User: The target is Ac120, from an unclassified Alphabaculovirus, possibly just one domain of it, and the binder is a nanobody.

Target sequence: MNRSVERKEAVYLAQTFEAIGYISRAIECYTMAINFSSDANHNDIEMYKQKILDLRAKKMGESKKQQRNLNSFVLIR

Starting nanobody: QVQLVESGGALVQPGGSLRLSCAASGFTFGPAVFRWYRQAPGKEREWVAGMRVLDGDTSYEDSVKGRFTISRDDARNTVYLQMNSLKPEDTAVYYCNVLTAGQYWGQGTQVTVSS

Structure prediction before any mutation:
């Protein structure tokens, strides 16, 4: 299976969820990006881990305000 | 719960065309990538094509580029794979897949390209 395509797709999704404020989903997508990575991608893996740590810190700050807003589904219908 | 149902698989002659459909339910549009995979007997499942939901950006595996087209109908929540100039090597079970903050698979539809 082509893991490079899957890794890049997961990163795209992570960045997109982060940009629209869906912090929990962004974390899940960076986690998928790590899972699609190999030892040859170790610099990328460390970057994904750092992104996850940063996002978790942001989520903890927001959980004291309104956690529900971050769990909304994308669905409108 | 996300459900994906493929249809349109058939027996077709070399050089023929076929359109596969993937109806999605329990899922609404947002950040996601729709993908088609295929698996020939005795081989590993392989990525064939993908489409980013939000901007419509598409990508294709080299052996199908120029012959296959992924598209969608947002109103019907359905993704298509138009397959032209079919070859015997395209014979496989074709799977629809969506990647979002999770990954979901359909049950597959059989495409057979044979005289």
């Amino acid at each position: 299976m082509n893991r490079s395509v899957e890794r890049k797709e997961a990163v795209y999704l992570a960045q997109t969820f982060e940009a629209i404020g869906y912090i929990s989903r962004a974390i899940e997508c960076y986690t998928m990006a790590i899972n699609f990575s190999s030892d040859a991608n170790h610099n990328d893996i460390e970057m994904y881990k750092q992104k996850i740590l940063d996002l978790r810190a942001k989520k903890m700050g927001e959980s004291k305000k309104q956690q529900r807003n971050l769990n909304s589904f994308v669905l409108i219908r | 719960q996300v459900q994906l149902v493929e249809s349109g698989g058939a027996l077709v002659q070399p050089g023929g065309s076929l359109r596969l459909s993937c109806a999605a339910s329990g899922f609404t549009f947002g950040p996601a990538v729709f993908r088609w995979y295929r698996q020939a007997p005795g081989k590993e499942r392989e990525w064939v094509a993908g489409m980013r939901v939000l901007d419509g950006d598409t990508s294709y595996e080299d052996s199908v580029k120029g012959r296959f087209t992924i598209s969608r109908d947002d109103a019907r929540n359905t993704v298509y794979l138009q397959m032209n100039s079919l070859k015997p090597e395209d014979t496989a079970v074709y799977y629809c897949n969506v990647l979002t903050a999770g990954q979901y698979w359909g049950q597959g539809t059989q495409v057979t390209v044979s005289s």

What is the site like?

Model: It is helical, with hydrophobic and charged patches. Numbering each chain sequentially, the nanobody's CDR1 meets target Glu9, Tyr12, Leu13, Thr16, Phe17 and Ile20. CDR2 reaches Tyr12, the framework Val5 and Glu6, and CDR3 Glu9, Leu13, Phe17, Arg25, Glu28 and Met32. All structures and outcomes here are computed, with no measurement behind them.

User: What happens with asparagine in place of the binder's Thr28 and tyrosine in place of Arg52?

Model: The mutant ranks lower than the start. Position 28 has no lasting target contact either way. Tyr52 keeps arginine's contact with target Tyr12 and adds Glu9, so lost contacts don't explain the drop.

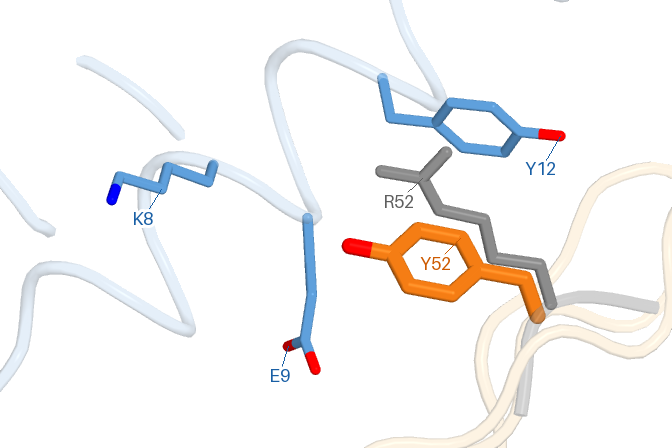
Tyrosine in place of Arg52 near target Lys8, Glu9 and Tyr12, with the old side chain gray, the new orange and the target blue. Here and below, any dashes link polar atoms that lie close in one sampled model; the text follows the consensus of the predictions, so the two can differ.

User: Methionine in place of Thr28, with valine in place of Leu99?

Model: Predicted binding is greatly reduced, and the complex cannot be modelled reliably. Leu99 in CDR3 rests against target Glu9, Leu13 and Met32. The shorter valine may not reach them, though methionine could also be responsible.

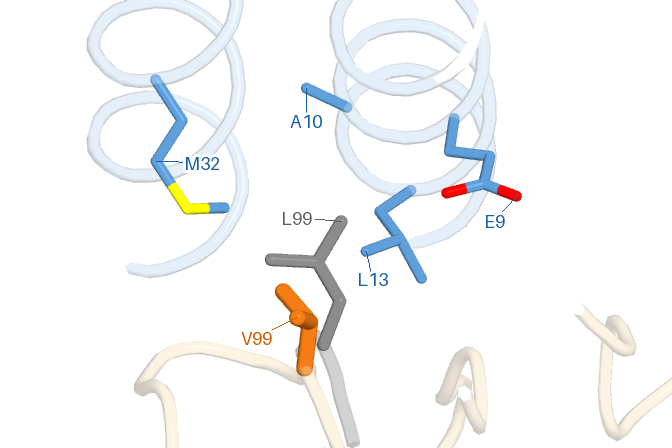
Valine in place of Leu99, with target Glu9, Ala10, Leu13 and Met32.

User: Glutamine in place of Thr28, and isoleucine in place of Pro31?

Model: This ranks about level with the start. Gln28 stays off the target, while Ile31 covers target Thr16, Phe17 and Ile20 as proline does. That largely hydrophobic patch seems to accept either compact nonpolar residue.

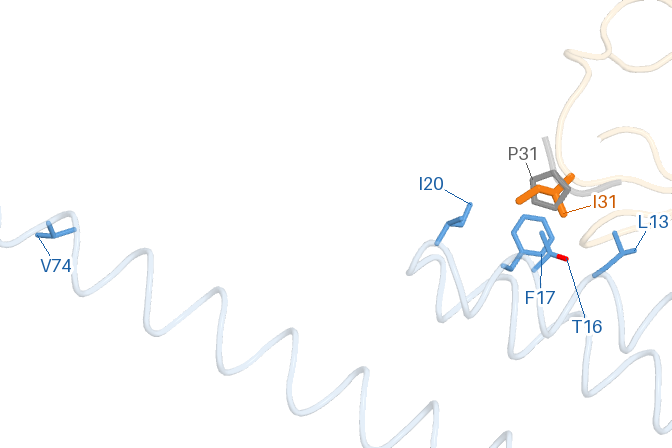
Isoleucine in place of Pro31, with target Leu13, Thr16, Phe17, Ile20 and Val74.

User: What about tyrosine in place of Arg52 with aspartate in place of Gly56?

Model: The modelled interaction gets weaker, and the binder's placement becomes uncertain. Arg52 lies against target Tyr12, whereas Gly56 has no regular partner. Losing glycine's flexibility might strain CDR2, but the edits cannot be separated.

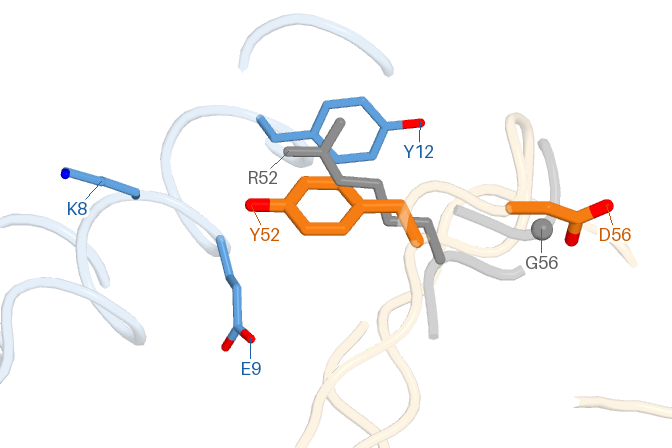
Tyrosine in place of Arg52 and aspartate in place of Gly56, with target Lys8, Glu9 and Tyr12.

User: Phenylalanine in place of Arg52, and proline in place of Asp55?

Model: It ranks far lower, with no dependable binding geometry. Both original residues sit by target Tyr12, Asp55 only grazing it. Phenylalanine removes a charge that can interact with an aromatic ring, and proline restricts the backbone; either might matter.

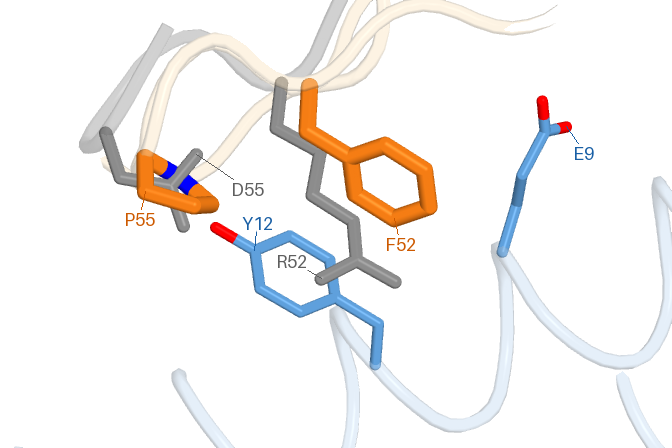
Phenylalanine in place of Arg52 and proline in place of Asp55, with target Glu9 and Tyr12.

User: Tryptophan in place of both Leu99 and Ala101?

Model: Predicted binding is essentially unchanged. Trp99 adds target Ala10 and Phe36 to leucine's contacts. Trp101 keeps Phe17 and Arg25, trades Glu28 for Tyr22 and forms a backbone hydrogen bond to Arg25. The binder shifts, gaining backbone hydrogen bonds from its Leu54 to Tyr12 and its Thr100 to Arg25, while its Arg35 loses packing against Glu9. Accommodating the rings may offset the gains.

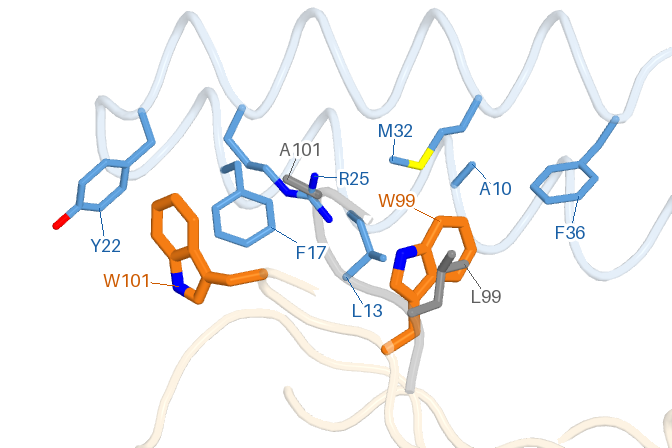
Tryptophan in place of Leu99 and Ala101, with target Ala10, Leu13, Phe17, Tyr22, Arg25, Met32 and Phe36.

User: Isoleucine in place of Thr100, alone?

Model: The ranking hardly moves. Threonine skims target Leu13, Phe17, Cys29 and Met32, while isoleucine settles against Phe17. The hydrophobic match is sensible but brings no clear benefit here.

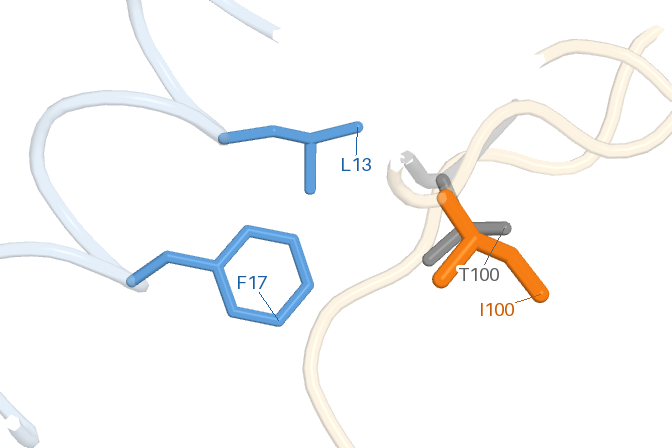
Isoleucine in place of Thr100, with target Leu13 and Phe17.

User: Tyrosine in place of Arg52, with glycine in place of Ala101?

Model: The modelled interaction stays about as strong. Tyr52 meets target Glu9 and Tyr12, while glycine loosens alanine's contacts with Phe17, Arg25 and Glu28. Elsewhere, binder Arg35 gains a salt bridge to Glu6, Trp47 a hydrogen bond to Glu9 and Leu99 a contact with Ala10, but Val33 loses Tyr12. These changes may balance out.

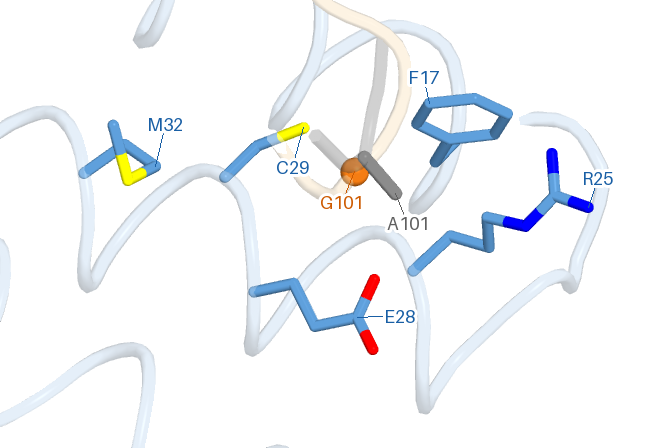
Glycine in place of Ala101, with target Phe17, Arg25, Glu28, Cys29 and Met32.

User: And leucine in place of Gly102?

Model: Predicted binding remains much the same. Glycine only brushes target Met32, and leucine finds no consistent partner, so this position seems peripheral.

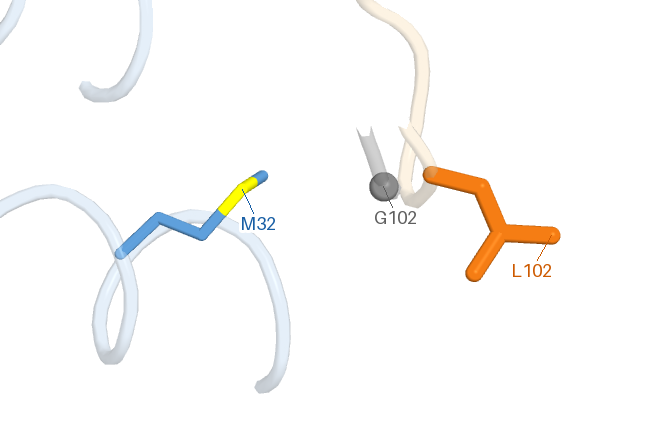
Leucine in place of Gly102, with target Met32.

User: Asparagine in place of Thr28, with phenylalanine in place of Pro31?

Model: This is expected to be a much weaker binder, and no trustworthy complex emerges. Phenylalanine may be too bulky for proline's spot against target Thr16, Phe17 and Ile20. However, both mutants carrying Asn28 rank lower, so it may contribute.

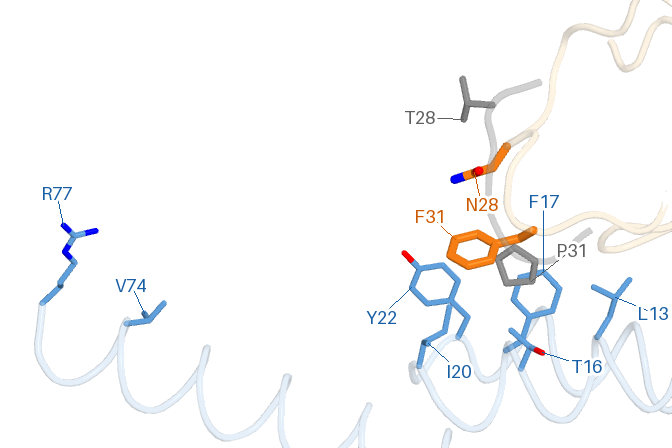
Phenylalanine in place of Pro31 and asparagine in place of Thr28, with target Leu13, Thr16, Phe17, Ile20, Tyr22, Val74 and Arg77.

User: Just valine in place of Thr28?

Model: It ranks roughly equal to the start. Threonine has no stable contact, and valine only grazes target Val74 and Ile76, probably too lightly to matter.

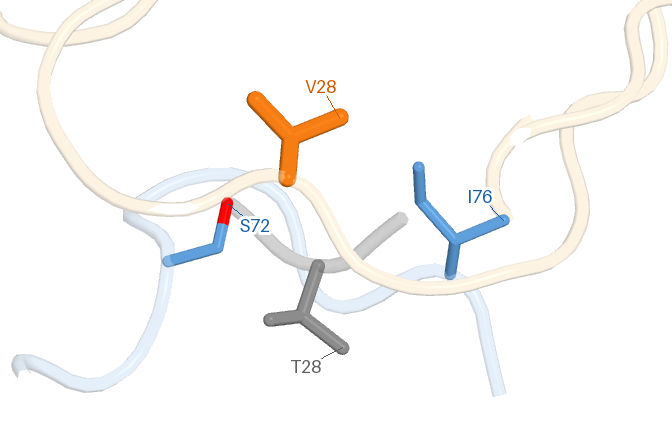
Valine in place of Thr28, with the old binder overlaid on the new pose, near target Ser72 and Ile76.

User: Isoleucine in place of Arg52, and tyrosine in place of Leu99?

Model: The modelled interaction gets much weaker, leaving the binder without a reliable position. The edits disturb Arg52's contact with target Tyr12 and Leu99's with Glu9, Leu13 and Met32. Bulk alone is a poor explanation, since the mutant with Trp99 holds its rank.

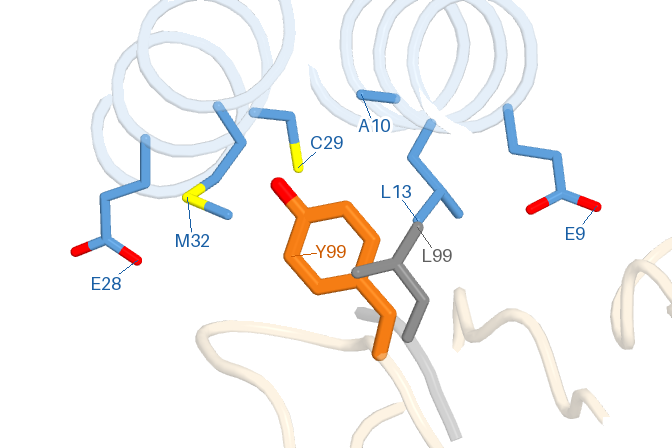
Tyrosine in place of Leu99, with target Glu9, Ala10, Leu13, Glu28, Cys29 and Met32.

User: Methionine in place of Leu99?

Model: Predicted binding is improved, and this mutant replaces the start as the best design so far. Methionine retains target Glu9, Leu13 and Met32 and also reaches Ala10 and Phe36. Tryptophan reaches those too, but a slender, flexible chain may fit this mostly hydrophobic recess more easily.

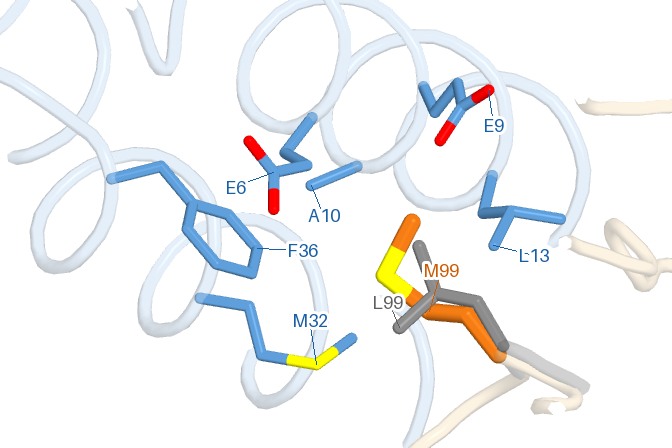
Methionine in place of Leu99, with target Glu6, Glu9, Ala10, Leu13, Met32 and Phe36.

User: On that design, tyrosine in place of Ala101 and leucine in place of Gly102?

Model: It ranks higher, and both edits carry forward. Alanine here contacts target Arg25 and Glu28; tyrosine adds Phe17, and its ring and hydroxyl plausibly suit this mix of aromatic and charged neighbors. Leu102 merely brushes Met32, where glycine brushes Glu28 too. Tyrosine is the likelier contributor, though it is never tested alone.

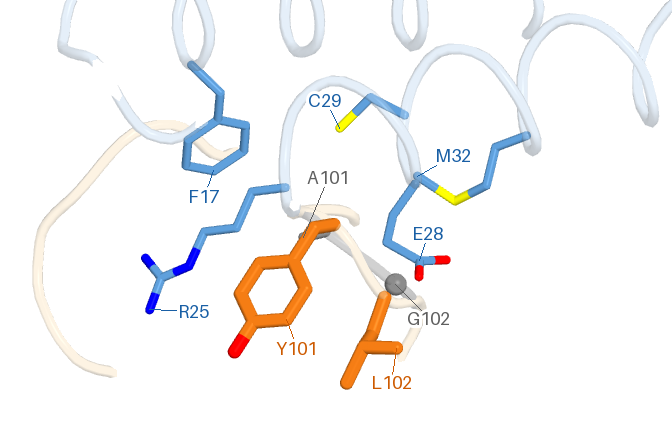
Tyrosine in place of Ala101 and leucine in place of Gly102, with target Phe17, Arg25, Glu28, Cys29 and Met32.

User: What about adding alanine in place of Asp57 and isoleucine in place of Thr100?

Model: This is expected to be a stronger binder, and becomes the best design so far. Position 57 has no steady contact before or after. Ile100 turns threonine's glancing contacts into packing against target Phe17. Binder Arg35 gains a salt bridge to Glu6, while Tyr101 loses Phe17 and Pro31 loses Ile20. Isoleucine alone makes little difference in the starting design, so the gain may depend on its new neighbors or on removing aspartate's charge.

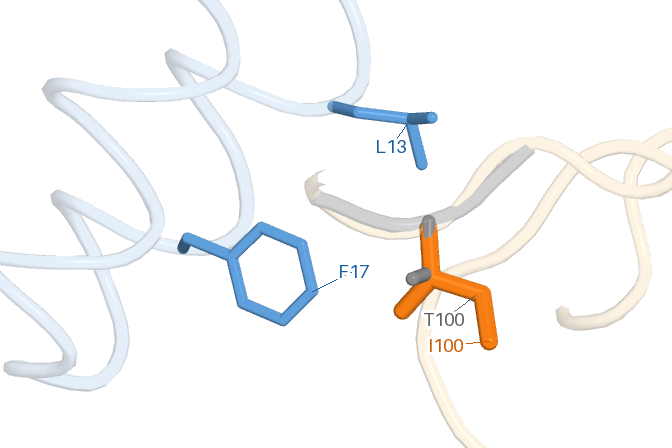
Isoleucine in place of Thr100, with target Leu13 and Phe17.

User: Threonine in place of Leu54, and valine in place of Tyr101?

Model: It ranks far below the best design so far, with no credible docking arrangement. Leu54 lightly touches target Tyr12 and Thr16, and Tyr101 lies against Arg25 and Glu28. Alanine and glycine are tolerated at 101 in earlier designs, so smaller size alone is unconvincing; valine's branching or the threonine could be responsible.

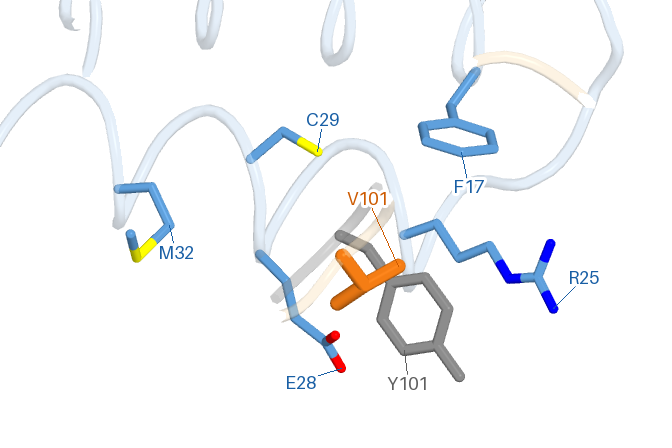
Valine in place of Tyr101, with target Phe17, Arg25, Glu28, Cys29 and Met32.

User: Which design is best overall?

Model: The one carrying Ala57, Met99, Ile100, Tyr101 and Leu102, which ranks far higher than the start and has a confidently predicted interface.

Final nanobody: QVQLVESGGALVQPGGSLRLSCAASGFTFGPAVFRWYRQAPGKEREWVAGMRVLDGATSYEDSVKGRFTISRDDARNTVYLQMNSLKPEDTAVYYCNVMIYLQYWGQGTQVTVSS

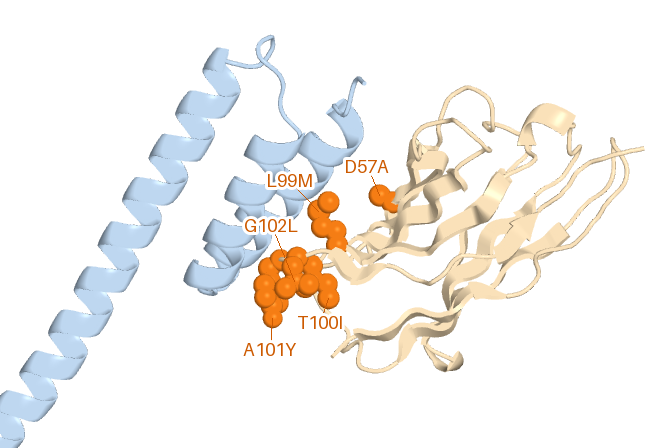
The whole final complex, with the target pale blue, the binder pale orange and side chains that differ from the start as orange spheres.

User: What does this target want from a binder?

Model: The predictions favor a long, flexible hydrophobic side chain at binder position 99, reaching target Leu13, Met32, Ala10 and Phe36; methionine is the only edit that helps when tested alone. In combination, they favor isoleucine at 100 against Phe17 and tyrosine at 101 against Arg25 and Glu28.

The interface also rests on unchanged residues. Compact, nonpolar Pro31 covers target Thr16 and Phe17, Val33 meets Glu9, Tyr12 and Leu13, and Arg52 lies against Tyr12. Positively charged Arg35 pairs with Glu6 and Glu9, Tyr37 hydrogen-bonds to Glu6, Trp47 meets Val5, and Glu44 meets Met1.

The predictions lean against replacing Arg52, which never improves the ranking, and against phenylalanine at 31, proline at 55, valine or tyrosine at 99, and valine at 101. Each warning comes from paired edits, so it remains tentative.